Interviewer: What is the target, and where is the site?

Designer: It is a repressor from Enterobacterales, possibly just one domain. The site is a mostly helical surface with short connecting loops.

Interviewer: The target sequence is: MYKEDAIKFFGSKSKLAAAANVSRPSVTRWGKIIPKLRAMELAALTNGALQYEAGLYAAQDNGGTEEELNHENQSSD

Our starting antibody Fv is: VH: EVQLLESGGGLVQPGGSLRLSCAASGFTFDDYDMNWVRQAPGKGLEWVSSINSDEGPTYYADSLKGRFTISRDNSKNTLYLQMNSLRAEDTAVYYCAREDSLGLDIWGQGTLVTVSS VL: QSVLTQPPSASGTPGQRVTISCTGTSSDVTIINFVSWYQQLPGTAPKLLIYGVNNRPSGVPNRFSGSKSGTSASLAISGLRSEDFADYYCGTLIFVTQVMVFGGGTRLEIK

Here is the predicted structure of the unmutated complex.
Amino acid sequence: MYKEDAIKFFGSKSKLAAAANVSRPSVTRWGKIIPKLRAMELAALTNGALQYEAGLYAAQDNGGTEEELNHENQSSD
Amino acid sequence: EVQLLESGGGLVQPGGSLRLSCAASGFTFDDYDMNWVRQAPGKGLEWVSSINSDEGPTYYADSLKGRFTISRDNSKNTLYLQMNSLRAEDTAVYYCAREDSLGLDIWGQGTLVTVSS
Amino acid sequence: QSVLTQPPSASGTPGQRVTISCTGTSSDVTIINFVSWYQQLPGTAPKLLIYGVNNRPSGVPNRFSGSKSGTSASLAISGLRSEDFADYYCGTLIFVTQVMVFGGGTRLEIK
Repeated sequence: MYKEDAIKFFGSKSKLAAAANVSRPSVTRWGKIIPKLRAMELAALTNGALQYEAGLYAAQDNGGTEEELNHENQSSD
Repeated sequence: EVQLLESGGGLVQPGGSLRLSCAASGFTFDDYDMNWVRQAPGKGLEWVSSINSDEGPTYYADSLKGRFTISRDNSKNTLYLQMNSLRAEDTAVYYCAREDSLGLDIWGQGTLVTVSS
Repeated sequence: QSVLTQPPSASGTPGQRVTISCTGTSSDVTIINFVSWYQQLPGTAPKLLIYGVNNRPSGVPNRFSGSKSGTSASLAISGLRSEDFADYYCGTLIFVTQVMVFGGGTRLEIK
């Protein structure tokens, strides 16, 4: 799930942050791709209107470096 | 301490115009999407319009048919609603509301707009 | 053809539990996933009670709670008090169009 697509869908960073149950600074710290857990939650909440694409997370499943995708788990408000 | 204060309501003839203002205080206005919601006498809540925090995208209820324009001035902590071509059905209390967590968490007291000949 | 449908009224006695429903009637069955609830006391502005289906803002008593099931969201009020006499609205943001919609409201009577 690309962050830019989710921002467009929800209408703003603030709306995306609220839908993902994270702070707005957490959304700002995300890379181009929304962290896997949040992407799966948002796909379910939107009934697939935002798609979770497992292929975007394949490097993560191979045990590679996940620093880009792990920033959000310490930033909850 | 967090407050929204609407002003600019009053009596206007059909076809007339009014500009509503909403003064915000006690929070960082620039961080919040803002909304107008109206309530006709004895009726329910009707969403009117919203504007994103970055003075960006604006959105409107279909019932307005392009007659209203929402705007904000982040340097003055103020939200506006320009209402043109007013009709009797626009008679309502107009509320300014702050959006947070996909809900409207702070509301003003409302300002009455009466459209009557 | 309201997008959100509420019963026009509900009633209960002090100390009882009452529920108020909010049913989505659009083809987008996800609209209830982001439902908020508002209390409007007579002659006052609305106040946020519940956001995101089941979250309480600071200062809202825990006797107010929210839930969802299927295409419906519910507001539950336990330990009813005379001060709970108000109109209650559900509302949601429809993301496809960025339009916010409210239910028709439910007047809660305390007998």

How should we read the results?

Designer: All structures and binding outcomes here are computed, not measured. Numbering is sequential along each chain, and residues without a heavy-chain or light-chain label belong to the target. Each round modifies the incumbent, the best design so far.

Interviewer: We begin with heavy-chain S101->N + light-chain N33->K. The serine grazes A18; the original asparagine rests against L45 and hydrogen-bonds to its backbone.

Designer: The modelled interface holds level, so the starting design stays. Both replacements preserve those contacts, which may explain the tie, though some packing elsewhere disappears.

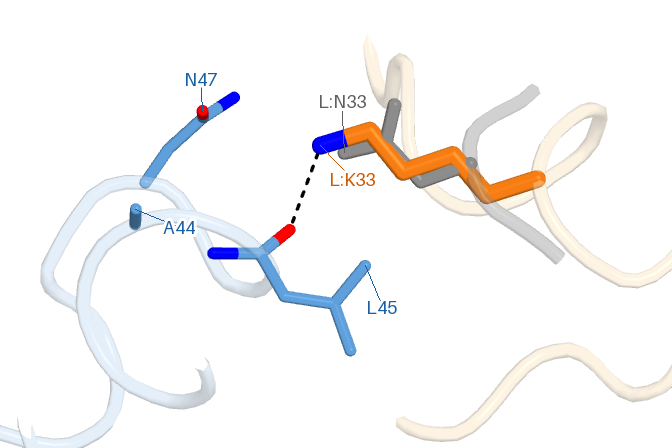
Light-chain N33->K near A44, L45 and N47, with the old side chain gray, the new orange and target residues blue. Here and below, any dashes link polar atoms that lie close in one sampled model; the discussion ignores those that don't recur across predictions.

Interviewer: What about heavy-chain S53->L + P57->K? Neither original residue touches the target steadily.

Designer: This outperforms the start in silico and becomes the incumbent. The leucine lies against S14 and R24, while the lysine finds no steady partner. Heavy-chain D54 gains S12 packing and backbone hydrogen bonds to K13 and S14, although other bonds to S12 and G11 vanish. A better-seated loop plausibly helps, but neither change is isolated.

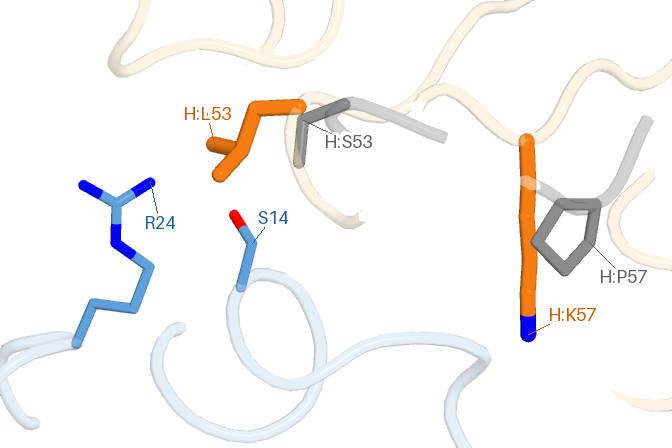
Heavy-chain S53->L + P57->K with target S14 and R24.

Interviewer: Next is heavy-chain D33->F + light-chain V29->I. The aspartate forms a salt bridge with K15; the valine touches N47.

Designer: The modelled interface deteriorates sharply. Isoleucine keeps N47 and phenylalanine meets S12 and K15, but heavy-chain L53 loses its contacts. The ring probably cannot replace the charge pairing.

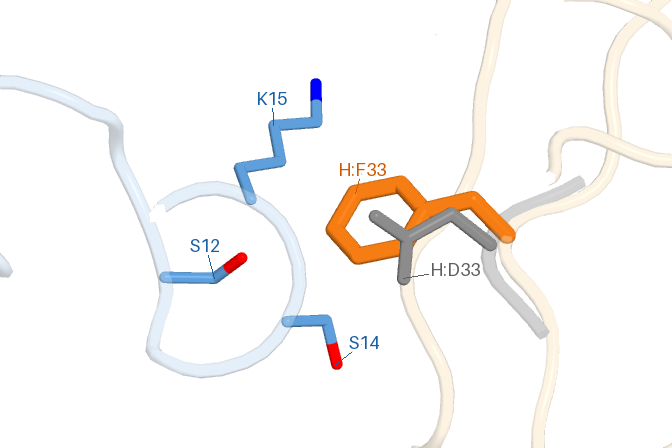
Heavy-chain D33->F with target S12, S14 and K15.

Interviewer: And heavy-chain E99->M + light-chain T30->I? The glutamate also pairs with K15, and the threonine contacts T46.

Designer: It is roughly a draw in silico, so neither is kept. Methionine only brushes K15, isoleucine touches F9 and T46, and light-chain Q98 gains a hydrogen bond to K15. Either this salt bridge is dispensable or the gains offset it.

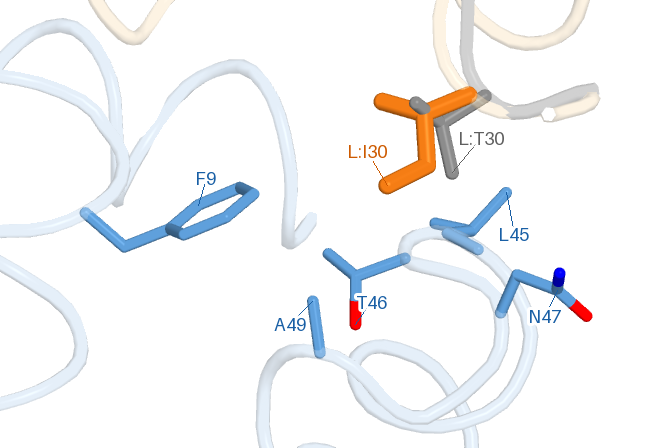
Light-chain T30->I with target F9, L45, T46 and N47.

Interviewer: Take heavy-chain D31->N + light-chain F95->L. The aspartate pairs with R24; the phenylalanine sits against F9 and F10.

Designer: That underperforms badly in silico. Asparagine hardly reaches R24, leucine still meets both rings, and light-chain F34 loses A19. The missing charge, the smaller hydrophobic surface, or both could be responsible.

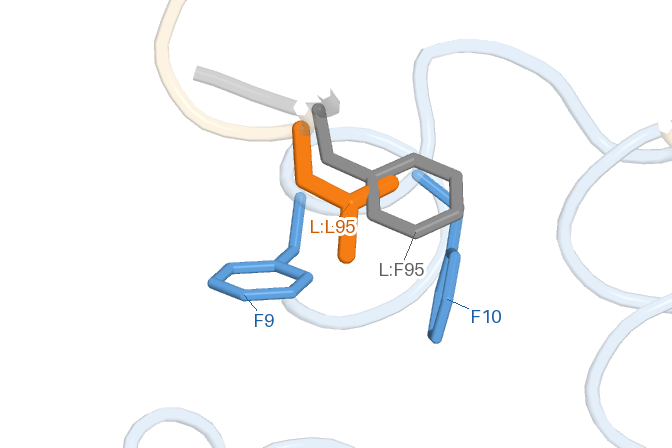
Light-chain F95->L with target F9 and F10.

Interviewer: How about heavy-chain L102->V + light-chain V29->I? The leucine covers K15, A18 and A19, while the light-chain valine touches N47.

Designer: A large deterioration of the modelled interface follows. Isoleucine retains N47, but the new valine merely grazes A18, and heavy-chain L53 loses its contacts. Valine seems too short to cover this helix.

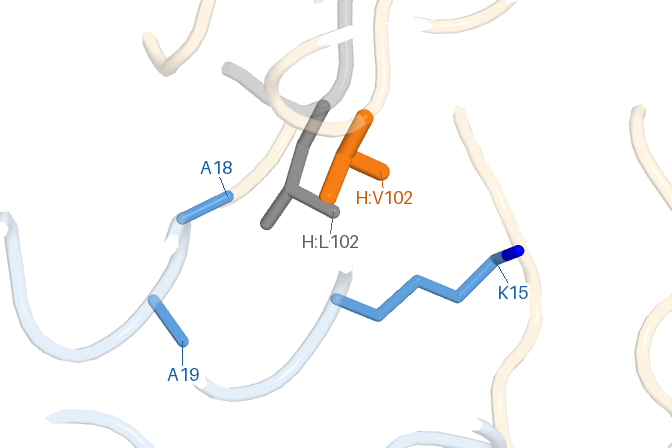
Heavy-chain L102->V with target K15, A18 and A19.

Interviewer: Now heavy-chain D31->E + light-chain F95->S, at the R24 salt bridge and the F9 and F10 contact?

Designer: In silico, it heavily underperforms the incumbent. Neither replacement holds a steady contact. Serine is probably too small and polar for the aromatic patch, and keeping the negative charge does not preserve the bridge here.

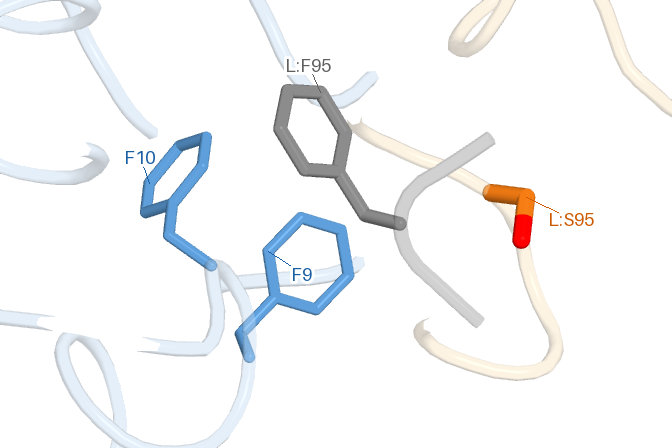
Light-chain F95->S with target F9 and F10.

Interviewer: Consider heavy-chain E99->K + light-chain V29->T. The originals pair with K15 and touch N47, respectively.

Designer: The modelled interface deteriorates greatly, and the antibody docks differently. The lysine forms a salt bridge with E41, while threonine skims N47. Repulsion from K15 could explain why lysine fares worse than neutral methionine.

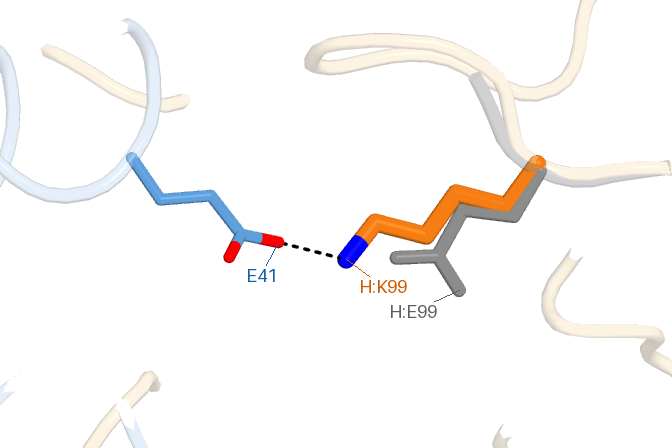
Heavy-chain E99->K with target E41, the old binder laid onto the new pose.

Interviewer: What of heavy-chain N52->Y + light-chain T30->V? The asparagine brushes G11, S12 and K15; the threonine contacts T46.

Designer: The modelled interface improves, and both changes carry forward. Tyrosine rests against S12 and K15, valine keeps T46, and heavy-chain K57 gains a hydrogen bond to the G11 backbone. The ring may fill spare space, though valine could also contribute.

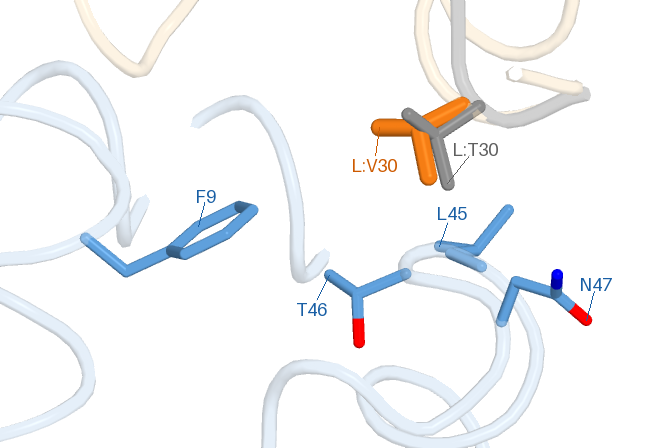
Light-chain T30->V with target F9, L45, T46 and N47.

Interviewer: Then heavy-chain L53->M + K57->S? The leucine now leans on R24, and the lysine has that G11 bond.

Designer: Performance in silico is about unchanged, and the incumbent stays. Methionine contacts S14 and R24, while serine loses the bond. That bond may matter little, or the added packing may compensate.

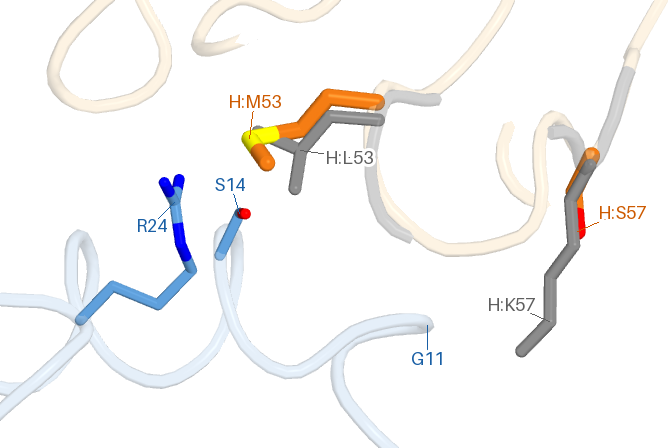
Heavy-chain L53->M + K57->S with target G11, S14 and R24.

Interviewer: Next comes light-chain F34->P + Q98->T. The phenylalanine spans F10, A19 and L45; the glutamine hydrogen-bonds to the F10 backbone.

Designer: It underperforms by a wide margin in silico. The pose shifts, proline keeps only L45, threonine has no steady contact, and light-chain N33 loses its backbone bond. Removing both a bridging ring and a polar anchor likely unsettles the light chain.

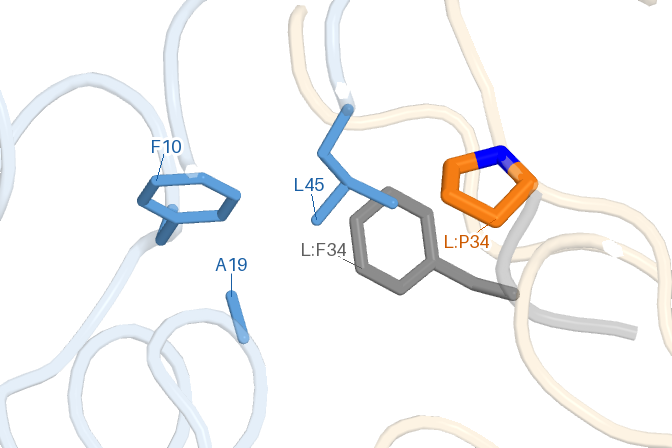
Light-chain F34->P with target F10, A19 and L45.

Interviewer: And heavy-chain D54->G + light-chain Q98->L? The aspartate touches S12 and bonds to the K13 backbone; the glutamine bonds to the F10 backbone.

Designer: The modelled interface deteriorates markedly. Glycine loses contact, leucine lies against G11, and heavy-chain K57 lets go of G11. Neither replacement offers a hydrogen-bonding side chain, which probably explains the cost.

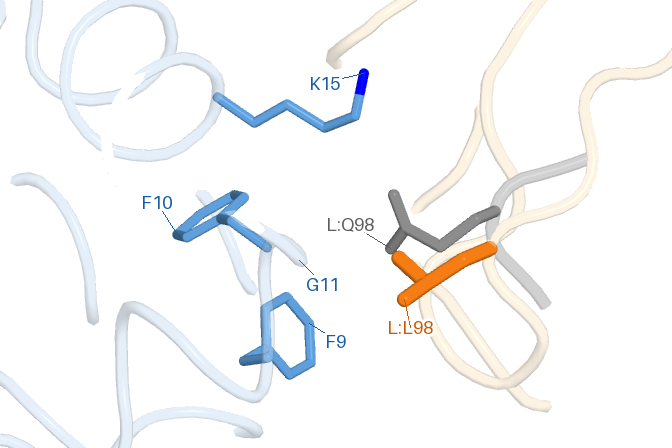
Light-chain Q98->L with target F9, F10, G11 and K15.

Interviewer: What happens with heavy-chain D33->F + light-chain F95->Y? The aspartate pairs with K15, and the light-chain ring meets F9 and F10.

Designer: The variant severely underperforms in silico. Its placement is too uncertain for contacts to explain why. Both rounds replacing this aspartate fare poorly, suggesting its charge matters, but each includes another change.

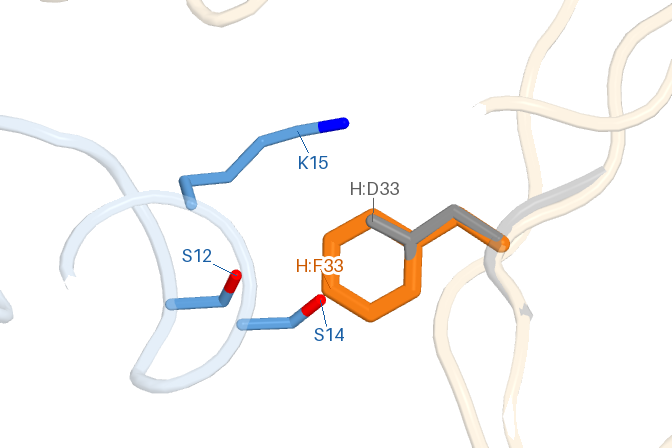
Heavy-chain D33->F with target S12, S14 and K15, the variant laid onto the earlier design's pose.

Interviewer: How about heavy-chain D54->T + light-chain V30->A? The aspartate engages S12 and K13, the valine T46.

Designer: Here the modelled interface deteriorates steeply. Alanine still touches T46, but threonine has no steady partner, and neighbouring contacts with S12 and G11 disappear. That points tentatively to the heavy-chain loop.

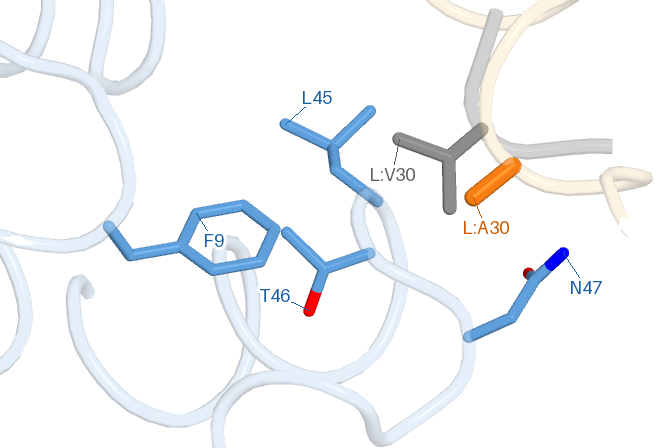
Light-chain V30->A with target F9, L45, T46 and N47.

Interviewer: Take heavy-chain D54->H + light-chain N33->W, replacing the same aspartate and the asparagine that bonds to the L45 backbone.

Designer: This greatly underperforms in silico. Tryptophan contacts A44 and L45 without that bond, histidine finds no steady contact, and heavy-chain L53 loses R24. Extra bulk apparently cannot make up for the lost hydrogen bonds.

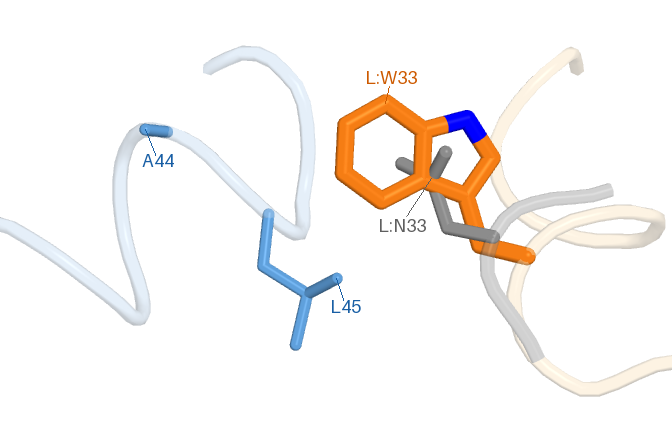
Light-chain N33->W with target A44 and L45.

Interviewer: What about heavy-chain D54->N + light-chain F95->L? The aspartate engages S12 and K13, the phenylalanine F9 and F10.

Designer: The deterioration of the modelled interface is large. Leucine keeps both partners, but asparagine loses contact, and backbone bonds to G11 and F10 go. Asparagine resembles aspartate in shape, so charge may matter, although this leucine also appears in another poor round.

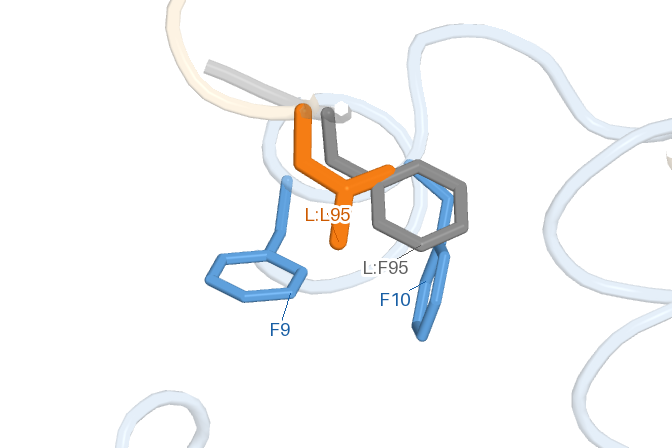
Light-chain F95->L with target F9 and F10.

Interviewer: And heavy-chain D54->E + light-chain M100->W? The aspartate has those same partners; the methionine has no steady one.

Designer: The pair outperforms the incumbent in silico and is kept. Glutamate rests against S14 and hydrogen-bonds to its backbone and side chain, though neighbouring S12 and G11 contacts lapse. A longer acid may suit this spot near the helix's start, where backbone amides are often free. Tryptophan makes no steady contact, so any contribution from it is unexplained.

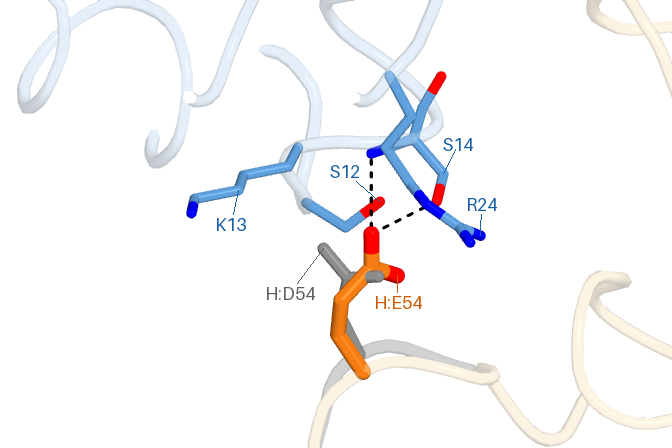
Heavy-chain D54->E with target S12, K13, S14 and R24.

Interviewer: Which design is best overall?

Designer: The one carrying heavy-chain N52->Y + S53->L + D54->E + P57->K and light-chain T30->V + M100->W. It far outperforms the start in silico, with a confidently predicted interface.

Its sequence is: VH: EVQLLESGGGLVQPGGSLRLSCAASGFTFDDYDMNWVRQAPGKGLEWVSSIYLEEGKTYYADSLKGRFTISRDNSKNTLYLQMNSLRAEDTAVYYCAREDSLGLDIWGQGTLVTVSS VL: QSVLTQPPSASGTPGQRVTISCTGTSSDVVIINFVSWYQQLPGTAPKLLIYGVNNRPSGVPNRFSGSKSGTSASLAISGLRSEDFADYYCGTLIFVTQVWVFGGGTRLEIK

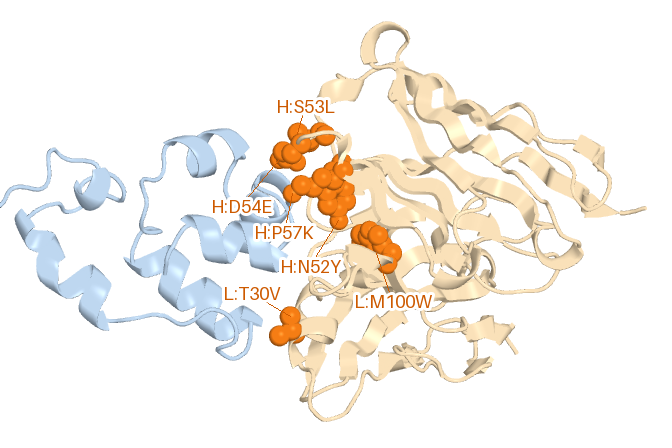
The final complex, target pale blue and binder pale orange, with side chains that differ from the start as orange spheres.

Interviewer: So what does this target want from a binder?

Designer: Changes come in pairs, so individual roles remain inferences. The predictions favor acids at heavy-chain D31, D33 and E54, facing R24, K15 and S14, respectively. Around them they favor substantial packing side chains: heavy-chain Y52 on K15, heavy-chain L53 on R24, and heavy-chain L102 across K15, A18 and A19.

For the hydrophobic patch of F9, F10, A19 and L45, they favor the rings of light-chain F34 and F95, flanked by backbone hydrogen bonds from light-chain N33 and Q98. Light-chain position 30 appears to accept threonine, isoleucine or valine.

They disfavor removing those three acids, shrinking the central hydrophobic side chains, or putting a positive charge at heavy-chain position 99, beside K15.